The binder in this post covers a mostly helical patch of Trypanosoma acylphosphatase, where aromatic side chains lie among lysines and glutamates. It is a nanobody, numbered sequentially along its chain.

Target: MSQQGSEETRTSSSALQKKSNMIVRCHAFVRGRVQGVFYRKYAHKTAEELGLRGWVQNLPDGRVEWVAEGTRENIDSFVKWCHGGSPKARVEGVDVTTVAEGIKYSFERFEIRR

Starting nanobody: QVQLVESGGGSVQAGGSLRLSCAASGSISSINAMGWYRQAPGKQRELVAAILSGGITFYADFVKGRFTISRDNAKNTVYLQMNSLKPEDTAVYYCKANNVIAGPSISFEDYWGQGTQVTVSS

This is the structural model for those sequences.
Amino acid sequence: MSQQGSEETRTSSSALQKKSNMIVRCHAFVRGRVQGVFYRKYAHKTAEELGLRGWVQNLPDGRVEWVAEGTRENIDSFVKWCHGGSPKARVEGVDVTTVAEGIKYSFERFEIRR
Amino acid sequence: QVQLVESGGGSVQAGGSLRLSCAASGSISSINAMGWYRQAPGKQRELVAAILSGGITFYADFVKGRFTISRDNAKNTVYLQMNSLKPEDTAVYYCKANNVIAGPSISFEDYWGQGTQVTVSS
């Protein structure tokens, strides 16, 4: 019974392709001084470089909200970036609310909303 | 304008190592990110690694810890240490810099080097 037959195969070419093609969707909120500091523009550029799809937006309560789809490794890199943010941002936290694995892409690109 | 000069490419046997360098000059005070892309014959250009001005790094999945990107801020130079090279790493490697253009808002401009060939023989 192989619940995750990819443990031995994450370095194998065929199983590596399937695991590296697994798409994750992550939904998160960023707290702190994160509006009015170009956070969304930097996030957009960073997500594009990582090949992520999804969106980022300012919320009326002062937070930044985002959804990103991509490989687990690139999502993890994006979350790491979010903790630092744009040069003038002062991030107090990144709250990841959901992570869905094995999904199909829902977006064609990464966009700034609103 | 930003100018990028790559060096360090060449030929090595599989399992070997190379260190690529990319020196940036010109209007470099506004660089947001620098990194490396590669393009093999018949394939699309793909991200290899990048480093942001704040020091955060990110890597493509295929790197698997074999490559390390680093930056010497005093020399405005980024490096790609490439270890455990495989024949599939054979490609032209391009340095990229992303520069911030300030004004009433901001925008980004990408600059590319001319590329350096990496060839890995089995």

Every structure and binding effect here is computed, not measured. Each mutant is built from and compared with the template, the best design so far. Mutations are always in the nanobody, and the residues they contact are the target's.

Problem: What is the net effect of S105G+D110R on binding?

Solution: A large predicted loss, with no reliable pose. In the template's CDR3, Ser105 hydrogen-bonds to Lys41 and Asp110 forms a salt bridge with Lys45. Arginine probably repels that lysine, though glycine could also loosen the loop.

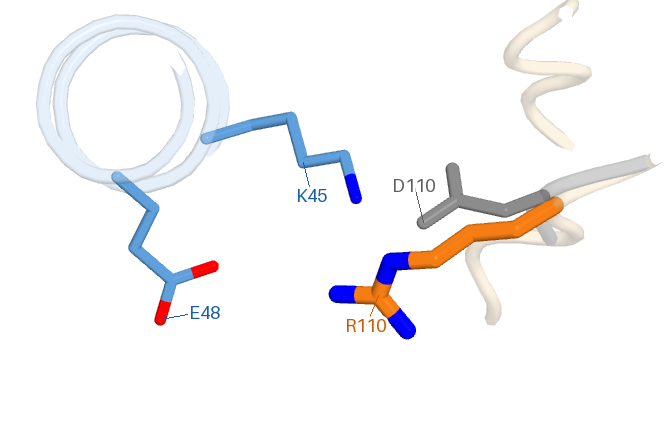
D110R overlaid on the template's pose, with the old side chain gray, the new one orange, and target Lys45 and Glu48 blue. In every panel, a dashed line is a polar contact in that particular model; only those that persist from model to model count as bonds in the text.

Problem: Would S105I bind less well than the template?

Solution: No, it is predicted to bind about as well. Isoleucine only grazes Lys41 and the pose shifts, so serine's hydrogen bond seems dispensable.

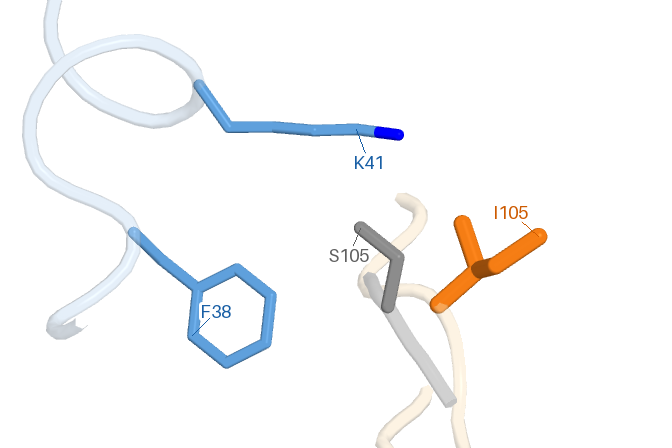
S105I beside target Phe38 and Lys41.

Problem: How would you summarise the consequence of F108Y?

Solution: Sharply reduced binding is predicted, and no pose is convincing. Phe108 in CDR3 rests against Lys41, Tyr42 and Lys45, where an added hydroxyl may lack room or a partner.

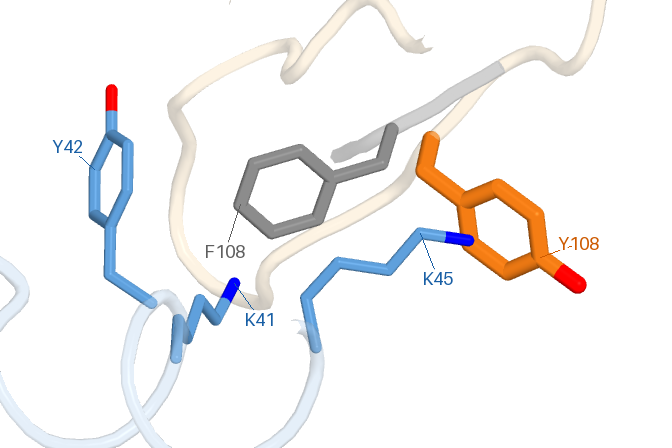
F108Y overlaid on the template's pose, near target Lys41, Tyr42 and Lys45.

Problem: What does A33L do to binding overall?

Solution: It brings a predicted gain and becomes the template. Ala33 in CDR1 scarcely reaches Glu49, whereas leucine packs against it. That contact may outweigh the one between binder Leu52 and target Trp81, lost as the pose shifts.

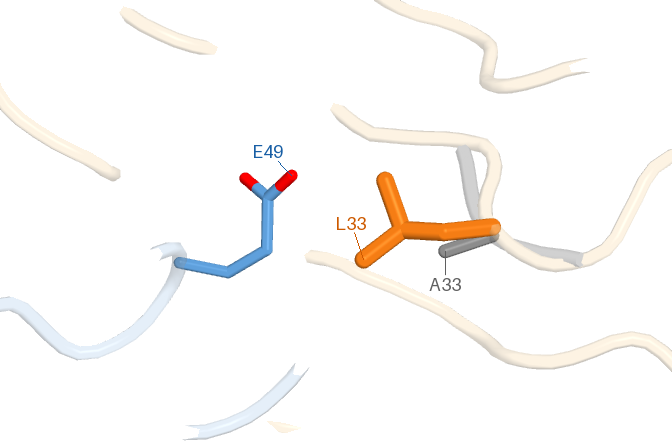
A33L beside target Glu49.

Problem: Would I56Q+I106V weaken binding?

Solution: No, modelled binding is similar. In CDR2, Gln56 keeps isoleucine's Lys80 contact, touches Trp81 and hydrogen-bonds to the Ser77 backbone. In CDR3, Val106 loses packing against Lys41 but retains the backbone hydrogen bond to it, along with the Phe38 and Tyr42 contacts. Gains and losses may cancel.

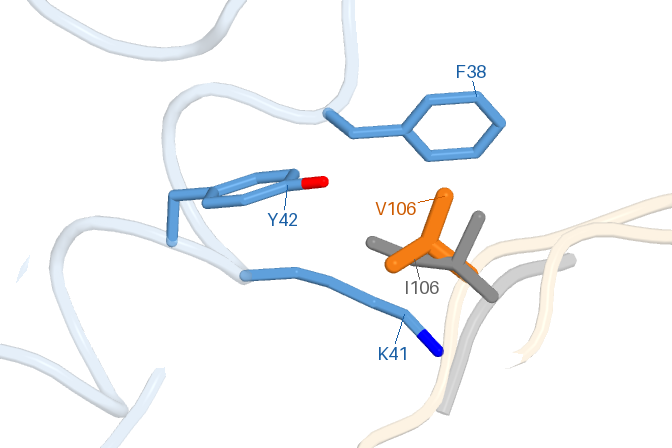
I106V among target Phe38, Lys41 and Tyr42.

Problem: In short, what follows from N32I+F58S?

Solution: Essentially unaltered predicted binding. Position 32 in CDR1 touches Tyr42 either way. In CDR2, Ser58 trades phenylalanine's packing against Thr46, Leu50, Ser77 and Trp81 for hydrogen bonds to Asn74 and Ser77. The nanobody shifts, bringing its Leu52 against target Thr46 and Trp81 and letting its Ser53 bond to Trp81, which may compensate.

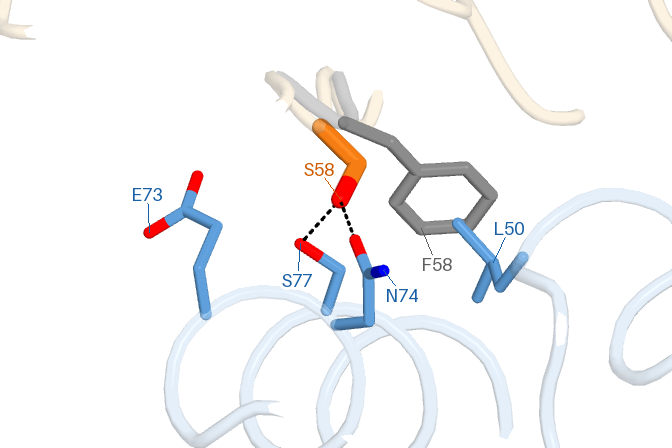
F58S near target Leu50, Glu73, Asn74 and Ser77, with the template overlaid on the new pose.

Problem: What is the net effect of N32Y?

Solution: A predicted gain, which is carried forward. Asparagine contacts only Tyr42, while tyrosine also packs against Lys45 and hydrogen-bonds to Thr46 and Trp81. A long aromatic side chain with a polar tip appears well matched to this mixed surface.

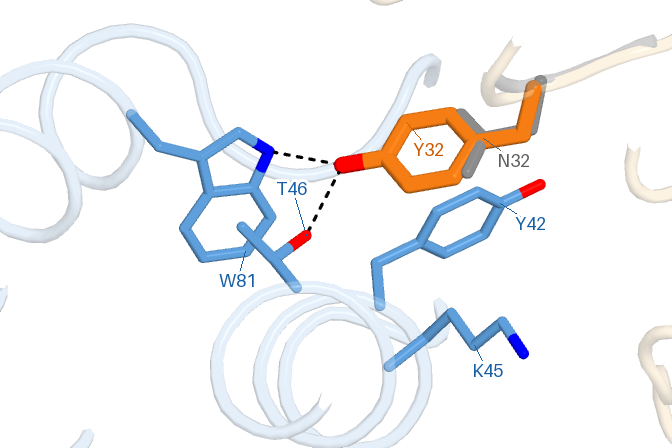
N32Y among target Tyr42, Lys45, Thr46 and Trp81.

Problem: Would F58D+N98Y bind less well than the template?

Solution: Yes, far less well in the prediction, which finds no dependable pose. Aspartate puts a charge where Phe58 covers Thr46, Leu50 and Ser77, and tyrosine adds bulk where CDR3's Asn98 meets Lys45. Either could be responsible.

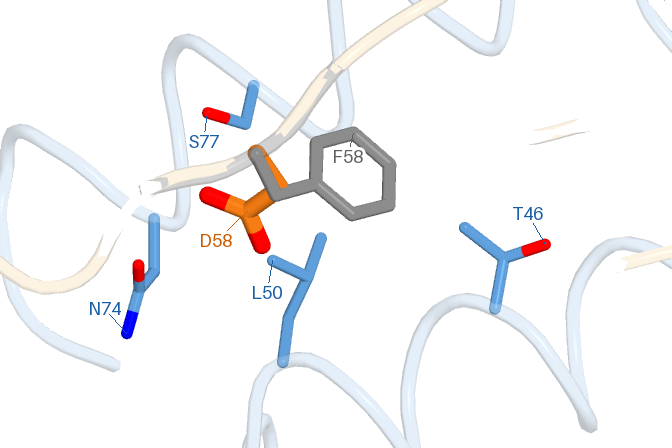
F58D overlaid on the template's pose, near target Thr46, Leu50, Asn74 and Ser77.

Problem: What is the binding consequence of L33A+F58R?

Solution: Greatly enhanced predicted binding, making this the template. Arg58 keeps phenylalanine's Leu50 contact, leaves Thr46 and Ser77, and hydrogen-bonds to the Glu49 backbone. In the shifted pose even the restored Ala33 packs against Glu49. Binder Leu52 now meets target Thr46 and Glu49, while binder Tyr37 loses its hydrogen bond to Glu49. Arginine's reach and alanine's small size may together allow a better fit.

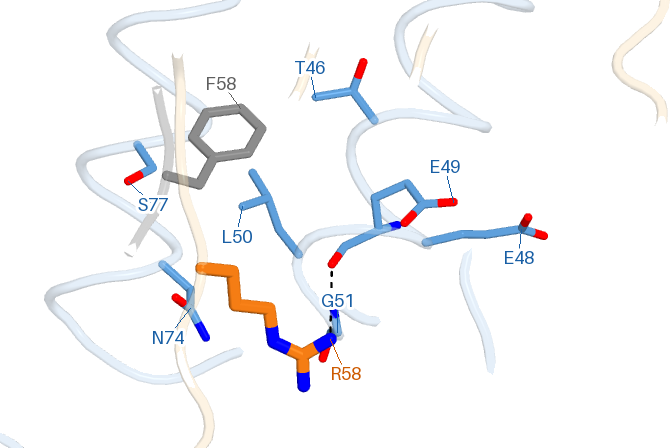
F58R near target Thr46, Glu49, Leu50 and Ser77.

Problem: On balance, what does S105Q+F108L change?

Solution: Little, by prediction. Leu108 keeps phenylalanine's contacts with Tyr42 and Lys45, suggesting that a ring is optional there. Gln105 gives up the hydrogen bond to Lys41, and binder Asn98 loses its bond to target Glu49, without evident net cost.

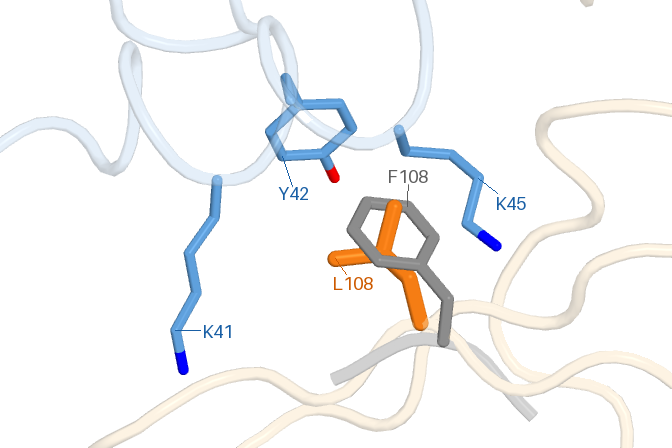
F108L beside target Lys41, Tyr42 and Lys45.

Problem: Would L52N+I56F weaken binding?

Solution: Yes, a steep drop is predicted, with no credible pose. In CDR2, Leu52 lies against Thr46 and Glu49, and Ile56 against Lys80 and Trp81. Polarity at the first position or bulk at the second could spoil that packing.

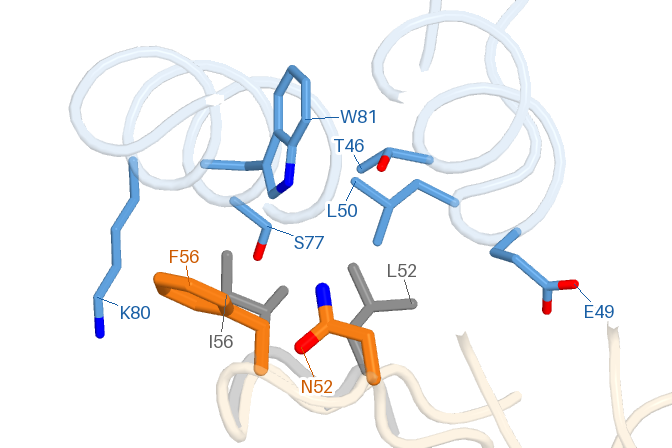
L52N+I56F overlaid on the template's pose, near target Thr46, Glu49, Lys80 and Trp81.

Problem: How would you sum up A33R?

Solution: Much reduced predicted binding, and the pose is uncertain. Ala33 sits against Glu49, so a salt bridge might seem available. Arginine is probably too long or too costly to bury here, although leucine fits in an earlier pose.

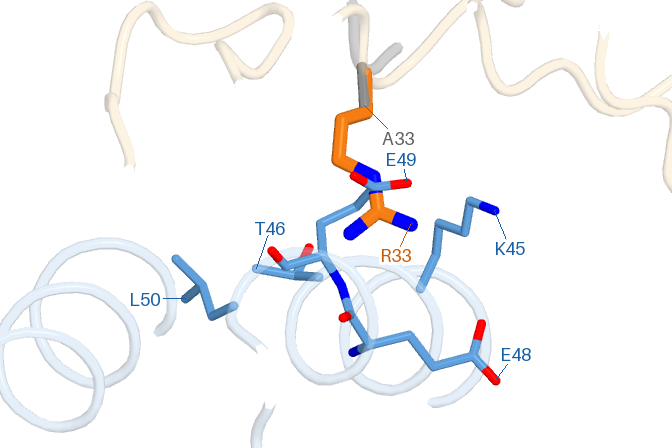
A33R overlaid on the template's pose, near target Lys45, Thr46, Glu48, Glu49 and Leu50.

Problem: What is the net effect of N98I?

Solution: A predicted loss. Isoleucine still touches Lys45 but cannot make asparagine's hydrogen bond to Glu49. Binder Tyr32 gains contact with target Thr46 but loses its Trp81 bond, and binder Ala33 and Leu52 lose packing. Since S105Q+F108L tolerates losing the Glu49 bond, this wider disturbance may matter more.

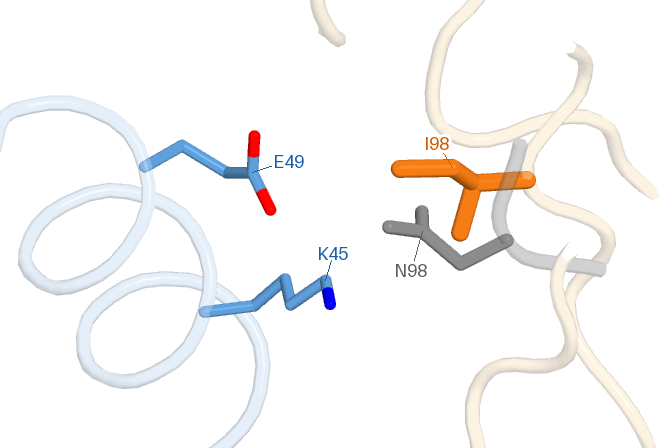
N98I beside target Lys45 and Glu49.

Problem: Would A50H+F108Y bind less well than the template?

Solution: Yes, far less well in the model, with no trustworthy pose. Histidine enlarges CDR2's Ala50, which just brushes Glu49, and tyrosine adds a hydroxyl where Phe108 meets Tyr42 and Lys45. Given its earlier result, F108Y alone could explain this.

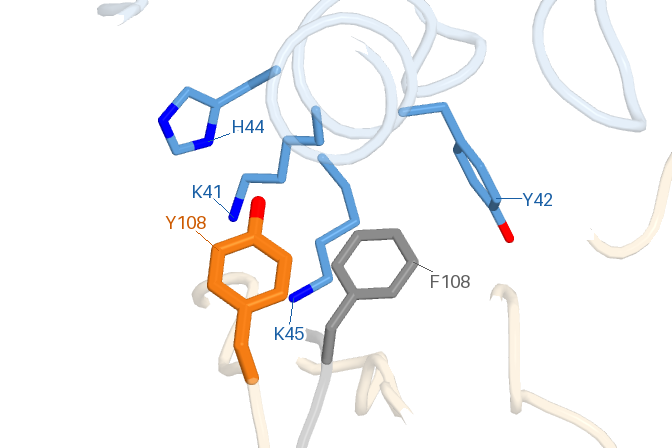
F108Y overlaid on the template's pose, near target Lys41, Tyr42, His44 and Lys45.

Problem: What is the consequence of I56V+S105F?

Solution: Reduced predicted binding. Val56 keeps isoleucine's Lys80 and Trp81 contacts and adds Leu50 and Ser77. Phe105 loses serine's bond to Lys41 and only skims Phe38. Binder Phe108 gains contact with target Lys41, but binder Ile106 loses its backbone bond to it, hinting at a displaced CDR3. Neither mutation can be singled out.

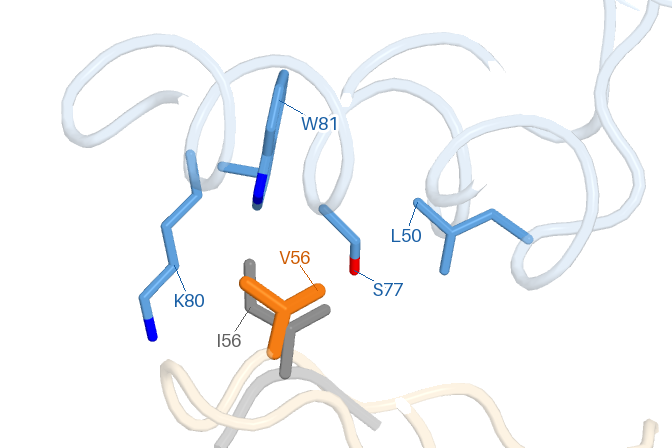
I56V among target Leu50, Ser77, Lys80 and Trp81.

Problem: What does A50R+D110Q do to binding overall?

Solution: It causes a large predicted loss and leaves the pose unresolved. Arginine may crowd the spot where Ala50 approaches Glu49, while neutral glutamine cannot replace Asp110's salt bridge with Lys45. Both may contribute.

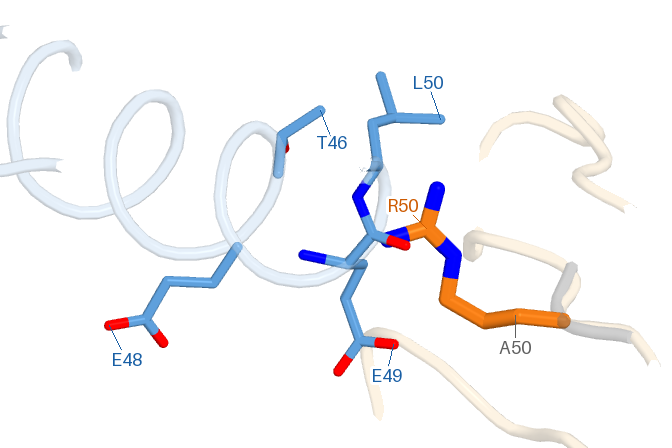
A50R overlaid on the template's pose, near target Thr46, Glu48, Glu49 and Leu50.

Problem: Would S105E weaken binding?

Solution: No, it is expected to bind about as well. Serine's hydrogen bond to Lys41 becomes a salt bridge, but binder Lys96 loses its own bridge to target Glu49, perhaps offsetting any benefit.

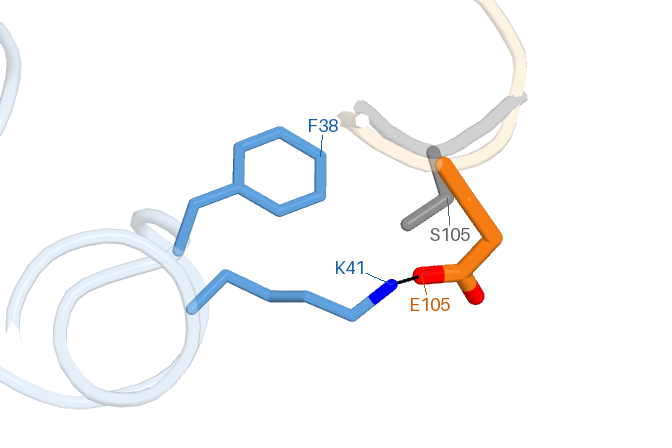
S105E near target Phe38 and Lys41, with the template overlaid on the new pose.

The best design overall carries N32Y+F58R, with position 33 back to alanine. It is predicted to bind far better than the start, through a confidently modelled interface.

Final nanobody: QVQLVESGGGSVQAGGSLRLSCAASGSISSIYAMGWYRQAPGKQRELVAAILSGGITRYADFVKGRFTISRDNAKNTVYLQMNSLKPEDTAVYYCKANNVIAGPSISFEDYWGQGTQVTVSS

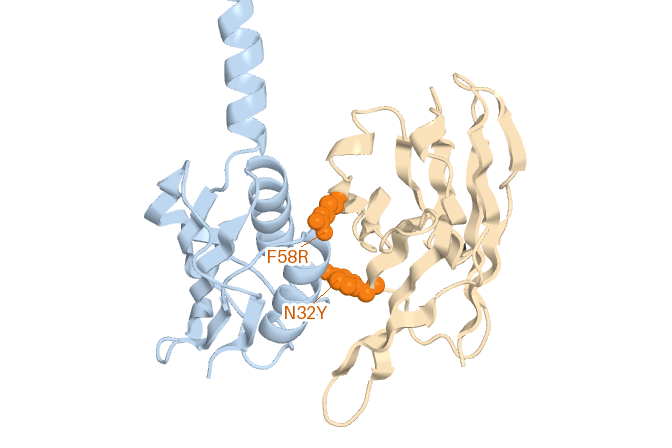
The final complex, with the target pale blue, the nanobody pale orange, and the N32Y and F58R side chains as orange spheres.

For this target, the predictions favor a binder with Tyr32 reaching across target Tyr42, Lys45, Thr46 and Trp81, and with Arg58 bonding to the target's Glu49 backbone, paired with a small residue at 33. Hydrophobic side chains at binder positions 52, 56, 106 and 108 supply the packing. Binder Lys96 and Asp110 complement target Glu49 and Lys45 respectively, and asparagine is preferred to isoleucine at 98.

Binder position 105 accepts several side chains without predicted benefit. The predictions argue most directly against tyrosine at 108 and arginine at 33. Paired mutations also suggest caution about enlarging Ala50, making Leu52 polar, putting aspartate at 58 or removing the negative charge at 110.